# Editing a minibinder against dodecin

The target is dodecin from Nitrososphaeria, and the binder is a helical protein of 87 residues.

Target sequence: MVYKYIEIVGTSPTGINEAVNNAFKEASKTVKNIQWGEMGRVTFRLDENQQVEYQVEVRIGFKIERAD

Starting binder: SIVKKSLQVMKDMIAEIKNDPNLSYEIKKALYKNIGGNSMAPMFGADDIDEITSETIRETFSDYSEEELEEIEKDVAEIIAELKALQ

Predicted starting complex, target first:
Amino acid sequence: MVYKYIEIVGTSPTGINEAVNNAFKEASKTVKNIQWGEMGRVTFRLDENQQVEYQVEVRIGFKIERAD
Amino acid sequence: SIVKKSLQVMKDMIAEIKNDPNLSYEIKKALYKNIGGNSMAPMFGADDIDEITSETIRETFSDYSEEELEEIEKDVAEIIAELKALQ
Repeated sequence: MVYKYIEIVGTSPTGINEAVNNAFKEASKTVKNIQWGEMGRVTFRLDENQQVEYQVEVRIGFKIERAD
Repeated sequence: SIVKKSLQVMKDMIAEIKNDPNLSYEIKKALYKNIGGNSMAPMFGADDIDEITSETIRETFSDYSEEELEEIEKDVAEIIAELKALQ
């Protein structure tokens, strides 16, 4: 059994939960058999208009089918 | 100011986590440690919220008025207390 992971930064102007959901939404477009997610750094930045961008690093683990 | 906005964002993240009915106590605790180390402490050049002191704050924002420094110190103390409340 082999697992692989990708690391995605989810972002949102409104909150941490939306940022995480956006990361999983994007991952789901290209990765099958998602098994788990690990939350990494939770950060934010302010743009030139002092509007917030929440940023969440997410490591998403998934199964790889063996090529036989 | 940018620092006041940043401290408000910290308060907003804390509230979002605190008020989430789907998060267990242990997950809220882990998120508070995450935010403290990755979002709060770096604002003051620190690695841990325990390293943030009045001296650290005043060195970081040395160009601010005494009134502004007192407001910043009050906000910082409140945020740190909330981040530690789940320990």

The target's site lies mostly on strands, comprising M39 through F44, L46, D47, Q50, V52 and Y54, with G15 in a loop and I16 and N17 in a helix. The binder meets it chiefly through its first two helices. All structures and binding effects described here are computed, and none is measured. Each variant is made from and compared with the best design so far, called the reference.

1. What I17F produces is much weaker predicted binding. Binder I17, in helix 1, rests against target I16, whereas the phenylalanine variant cannot be placed reliably on the target. The ring may be too bulky for this spot. The starting design remains the reference.

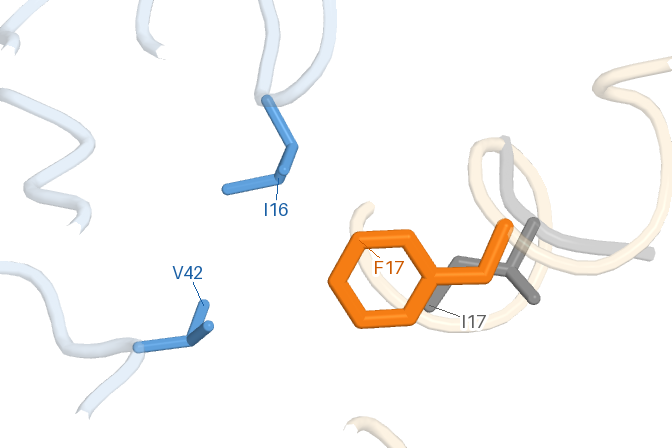
Binder edit I17F beside target I16 and V42, with the old side chain gray, the new one orange and target residues blue. Only one of the repeated predictions is pictured each time, with dashes for its possible hydrogen bonds; the text follows the consensus of the predictions, so the two can differ.

2. Introduced into the reference, L23Y produces a predicted gain in binding. The leucine, in the binder loop after helix 1, has no steady contact with the target. Tyrosine reaches farther and hydrogen-bonds to target N17, which plausibly explains the gain. L23Y is carried forward.

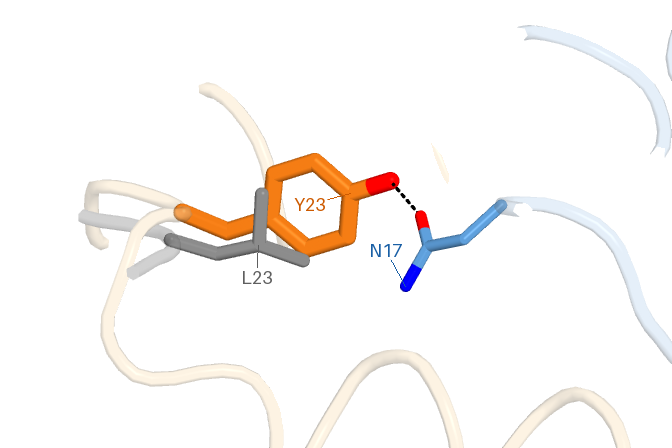
Binder edit L23Y beside target N17.

3. For S6Y, the computed binding outlook is positive. The serine in binder helix 1 touches target F44. Tyrosine lies against both F44 and L46, and binder M43 now meets F44 too. Fuller cover of this hydrophobic patch probably helps, and S6Y joins the reference.

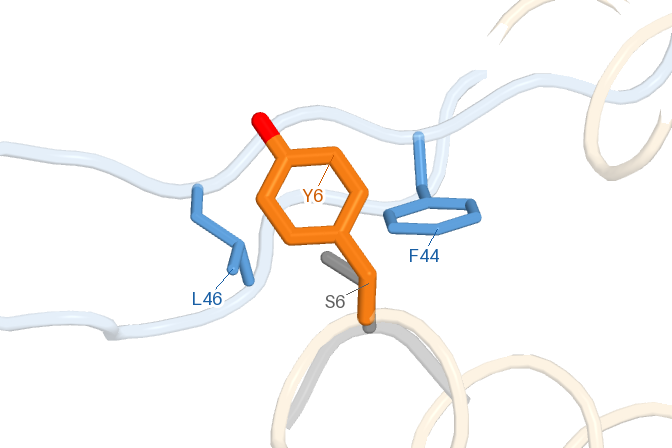
Binder edit S6Y beside target F44 and L46.

4. What I2R produces is essentially unaltered predicted binding. At the start of binder helix 1, arginine keeps the isoleucine's contact with target L46 and adds hydrogen bonds to the backbone of L46 and D47. The cost of ordering and desolvating a long, charged side chain may offset those bonds. The reference is unchanged.

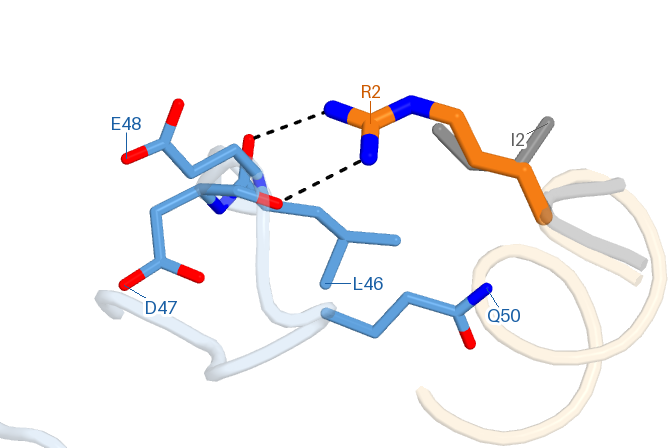
Binder edit I2R beside target L46, D47, E48 and Q50.

5. Introduced into the reference, N34S produces a large loss in modelled binding. Binder N34, in helix 2, hydrogen-bonds to the backbone of target G40 and V42 and lies against R41 and V42. Serine keeps only the bond to V42, while binder S39 and M43 lose contact with target F44. Serine seems too small to replace the amide, and the edit is dropped.

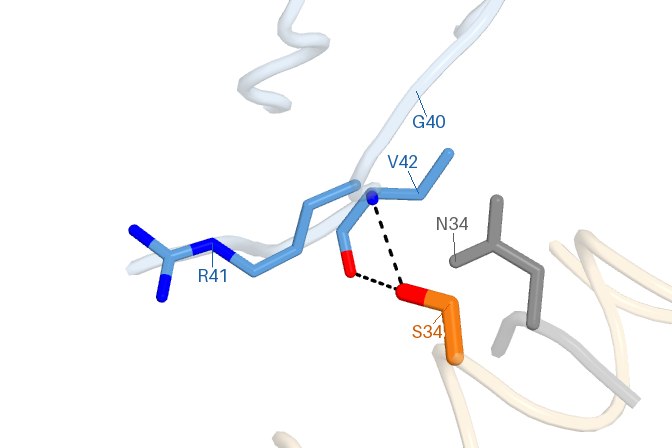
Binder edit N34S beside target G40, R41 and V42.

6. For D20N+N34K+S39M, the predicted binding outlook is strongly negative. In the binder loop, N20 preserves the hydrogen bond to target N17. In helix 2, K34 trades the backbone bonds to target G40 and V42 for one to target M39, and the new methionine touches target T43 and F44 but lacks the serine's bond to V42. The lost backbone bonds are a likely cause, though this variant isolates no edit. None is kept.

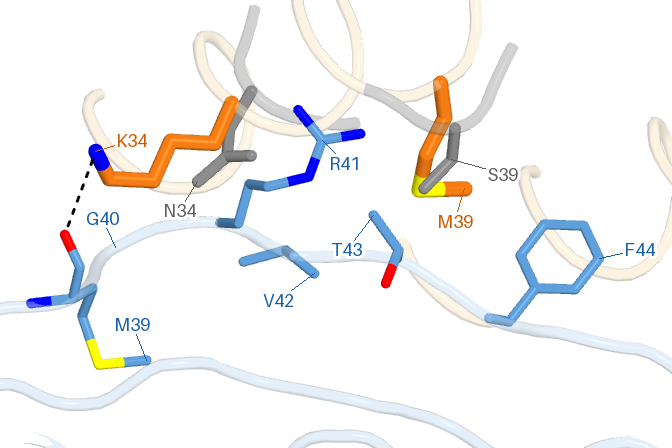
Binder edits N34K and S39M beside target residues M39 through F44.

7. What M10Y produces is much weaker computed binding. Both side chains reach target F44 from binder helix 1. With tyrosine, however, binder S39 loses its bond to the target V42 backbone, and binder S39 and M43 both leave F44. The rigid ring may crowd helix 2 away from the strand. M10 stays.

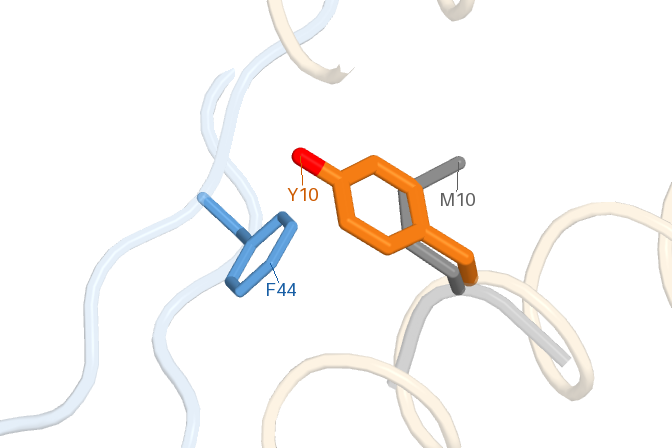
Binder edit M10Y beside target F44.

8. Introduced together, I2R+Y6S+I27Q produce a predicted gain in binding. Binder R2 again bonds to the backbone of target L46 and D47. The restored S6 touches target F44 but not L46, and binder M43 loses its hold on F44. Position 27, in binder helix 2, has no steady target contact before or after. Since I2R alone is neutral and Y6 is helpful in variant 3, the contacts do not explain the gain. This variant becomes the reference.

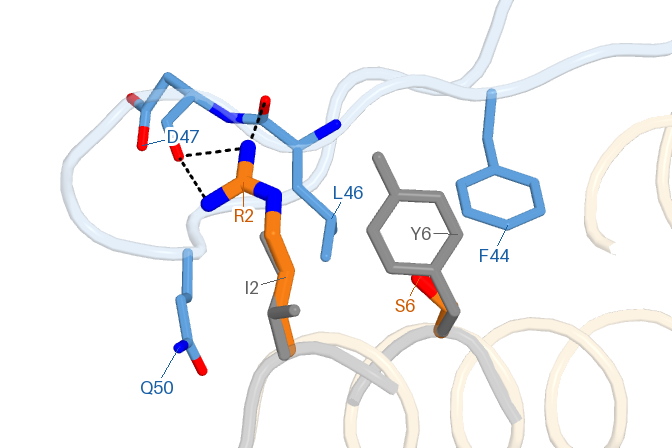
Binder edits I2R and Y6S beside target F44, L46, D47 and Q50.

9. For S6A+I35L+N38I, the modelled binding outlook is strongly negative. Each binder position keeps its target partner: A6 in helix 1 meets F44, while L35 and I38 in helix 2 meet V42 and R41, respectively. Binder N34 no longer rests against V42, but other contacts appear, so the size of the loss is unexplained. The reference stands.

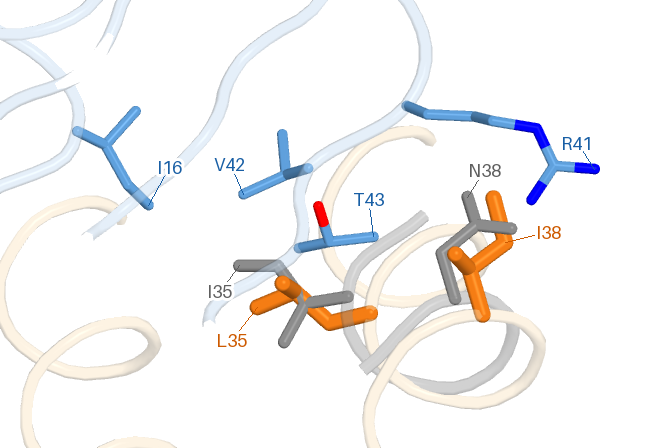
Binder edits N38I and I35L beside target I16, R41, V42 and T43.

10. What E55A produces is about the same predicted binding. Neither side chain at this position in binder helix 3 makes steady contact with the target, which fits the neutral result. The edit is not retained.

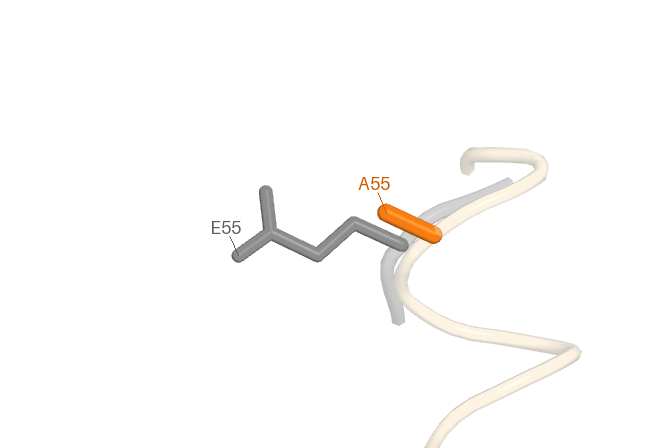
Binder edit E55A, with no target residue near enough to be drawn.

11. Introduced into the reference, R2V+V9L+M43I produce a large predicted loss in binding. Beforehand, binder R2 bonds to the target backbone, V9 in helix 1 nestles among target F44, V52 and Y54, and M43 in helix 2 only grazes F44. Afterward, no dependable bound arrangement emerges. Leucine may overfill the valine's space, but the other edits could contribute. All are discarded.

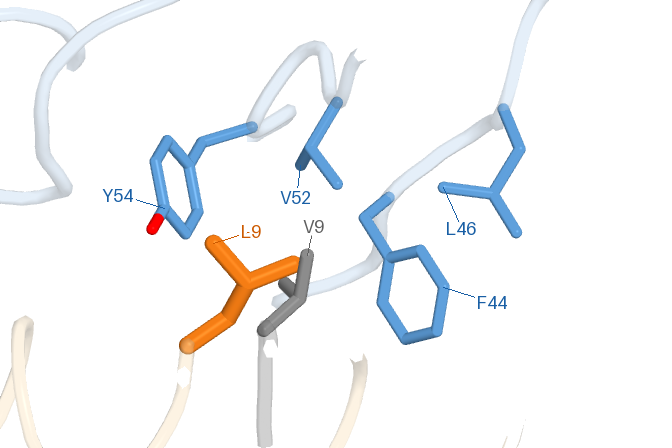
Binder edit V9L beside target F44, L46, V52 and Y54.

12. For S1Q+R2T+V9L, the computed binding outlook is strongly negative. The binder's terminal S1 only brushes target Q50, so it has less to lose than R2 or V9. The variant's placement is too uncertain to assign new contacts. Like variant 11, it both removes R2 and introduces L9, so their effects cannot be separated. The reference is retained.

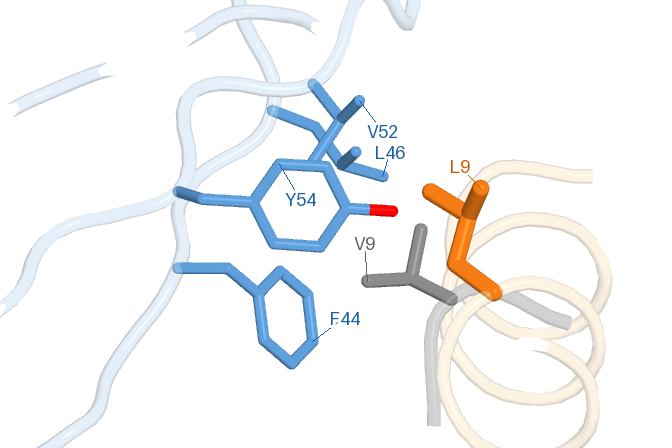
Binder edit V9L beside target F44, L46, V52 and Y54, with the variant overlaid on the earlier design's pose.

13. What E16H produces is much weaker predicted binding. Binder E16, in helix 1, lies against target G15 and I16 and hydrogen-bonds to the backbone of I16 and N17 and to the N17 side chain. With histidine, no reliable complex is found. A carboxylate suits backbone NH groups at the start of a helix, a role histidine probably cannot fill. E16 stays.

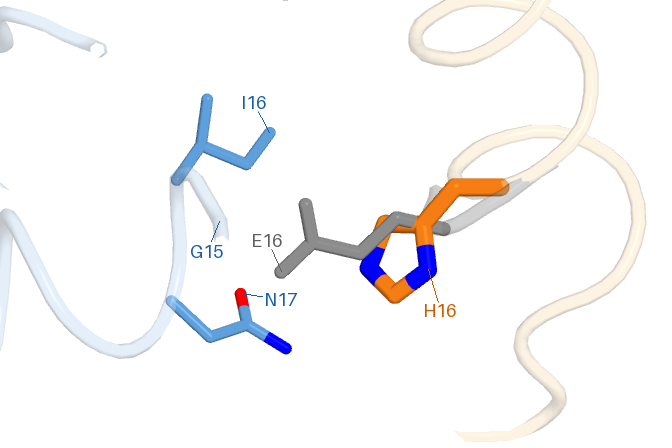
Binder edit E16H beside target G15, I16 and N17.

14. Introduced alone, S39M produces a large loss in computed binding. Methionine spreads from binder helix 2 over target V42, T43 and F44 but forfeits the serine's bond to the V42 backbone. Binder M13 also loses target F44, and binder I35 loses V42. A small hydrogen-bonding residue apparently lets its neighbors sit closer, consistent with variant 6. S39 stays.

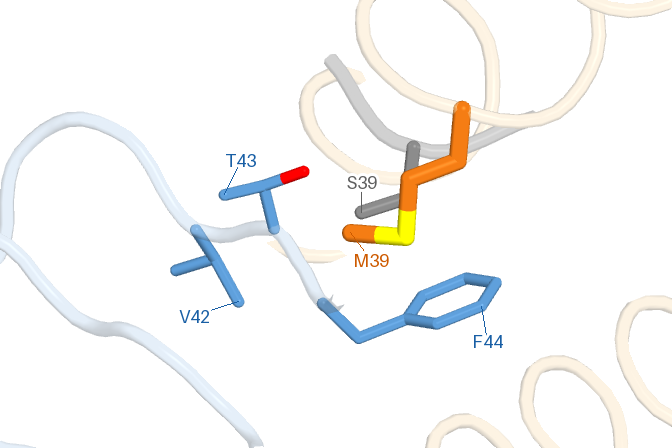
Binder edit S39M beside target V42, T43 and F44.

15. For M13L+D20Q+M43R, the predicted binding outlook is negative. In binder helix 1, L13 keeps target I16 and Y54 but no longer reaches F44. Loop position 20 and binder E16 both lose their bonds to the target N17 side chain. Binder R43 gains contact with F44 and a bond to its backbone, seemingly too little to compensate. No single edit can be blamed, and none is kept.

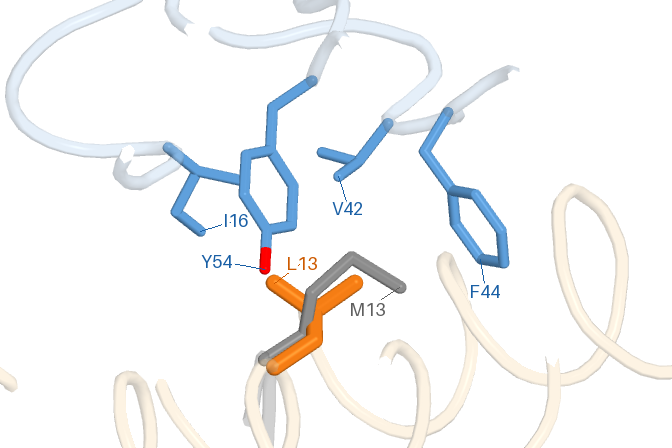
Binder edit M13L beside target I16, V42, F44 and Y54.

16. What N34S produces in the current reference is weaker modelled binding. This time the serine keeps the backbone bonds to both target G40 and V42, yet it still lacks the asparagine's packing against V42. Together with variant 5, this suggests that close fit matters here alongside hydrogen bonding. N34 stays.

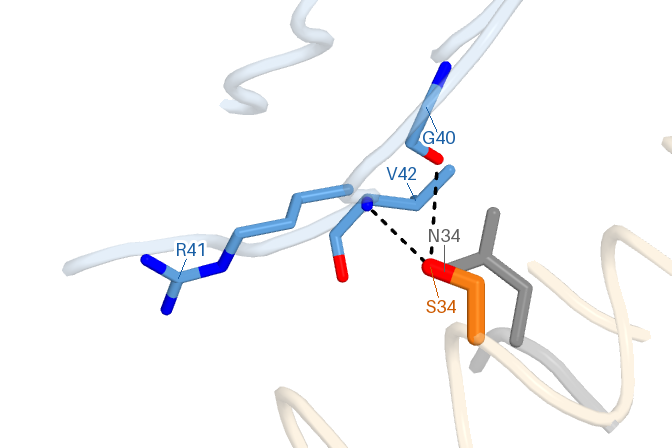
Binder edit N34S beside target G40, R41 and V42.

The best design is variant 8, which differs from the start by I2R+L23Y+I27Q. It is predicted to bind far better than the starting design, and its interface is modelled with confidence.

Final binder: SRVKKSLQVMKDMIAEIKNDPNYSYEQKKALYKNIGGNSMAPMFGADDIDEITSETIRETFSDYSEEELEEIEKDVAEIIAELKALQ

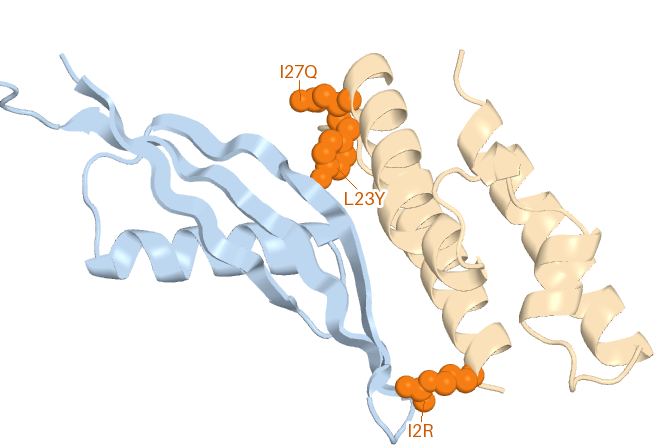
The final complex, with the target pale blue, the binder pale orange and side chains that differ from the start as orange spheres.

Against this target, the predictions favor a closely fitted hydrophobic center bordered by hydrogen bonds. Binder V9, M10, M13 and I17 cover target I16, F44, V52 and Y54, while binder L31 and I35 cover target M39 and V42. Around target N17, they favor a carboxylate at binder position 16, supported by D20 and Y23. Along the target backbone at G40 and V42, they favor the amide of binder N34 and the small hydroxyl side chain of S39. Near target L46, binder position 2 accepts isoleucine or arginine, and position 6 serine or tyrosine. The predictions disfavor aromatic replacements at binder positions 10 and 17, histidine at 16, serine at 34 and methionine at 39. Leucine at 9 is also suspect, though it appears only alongside other edits.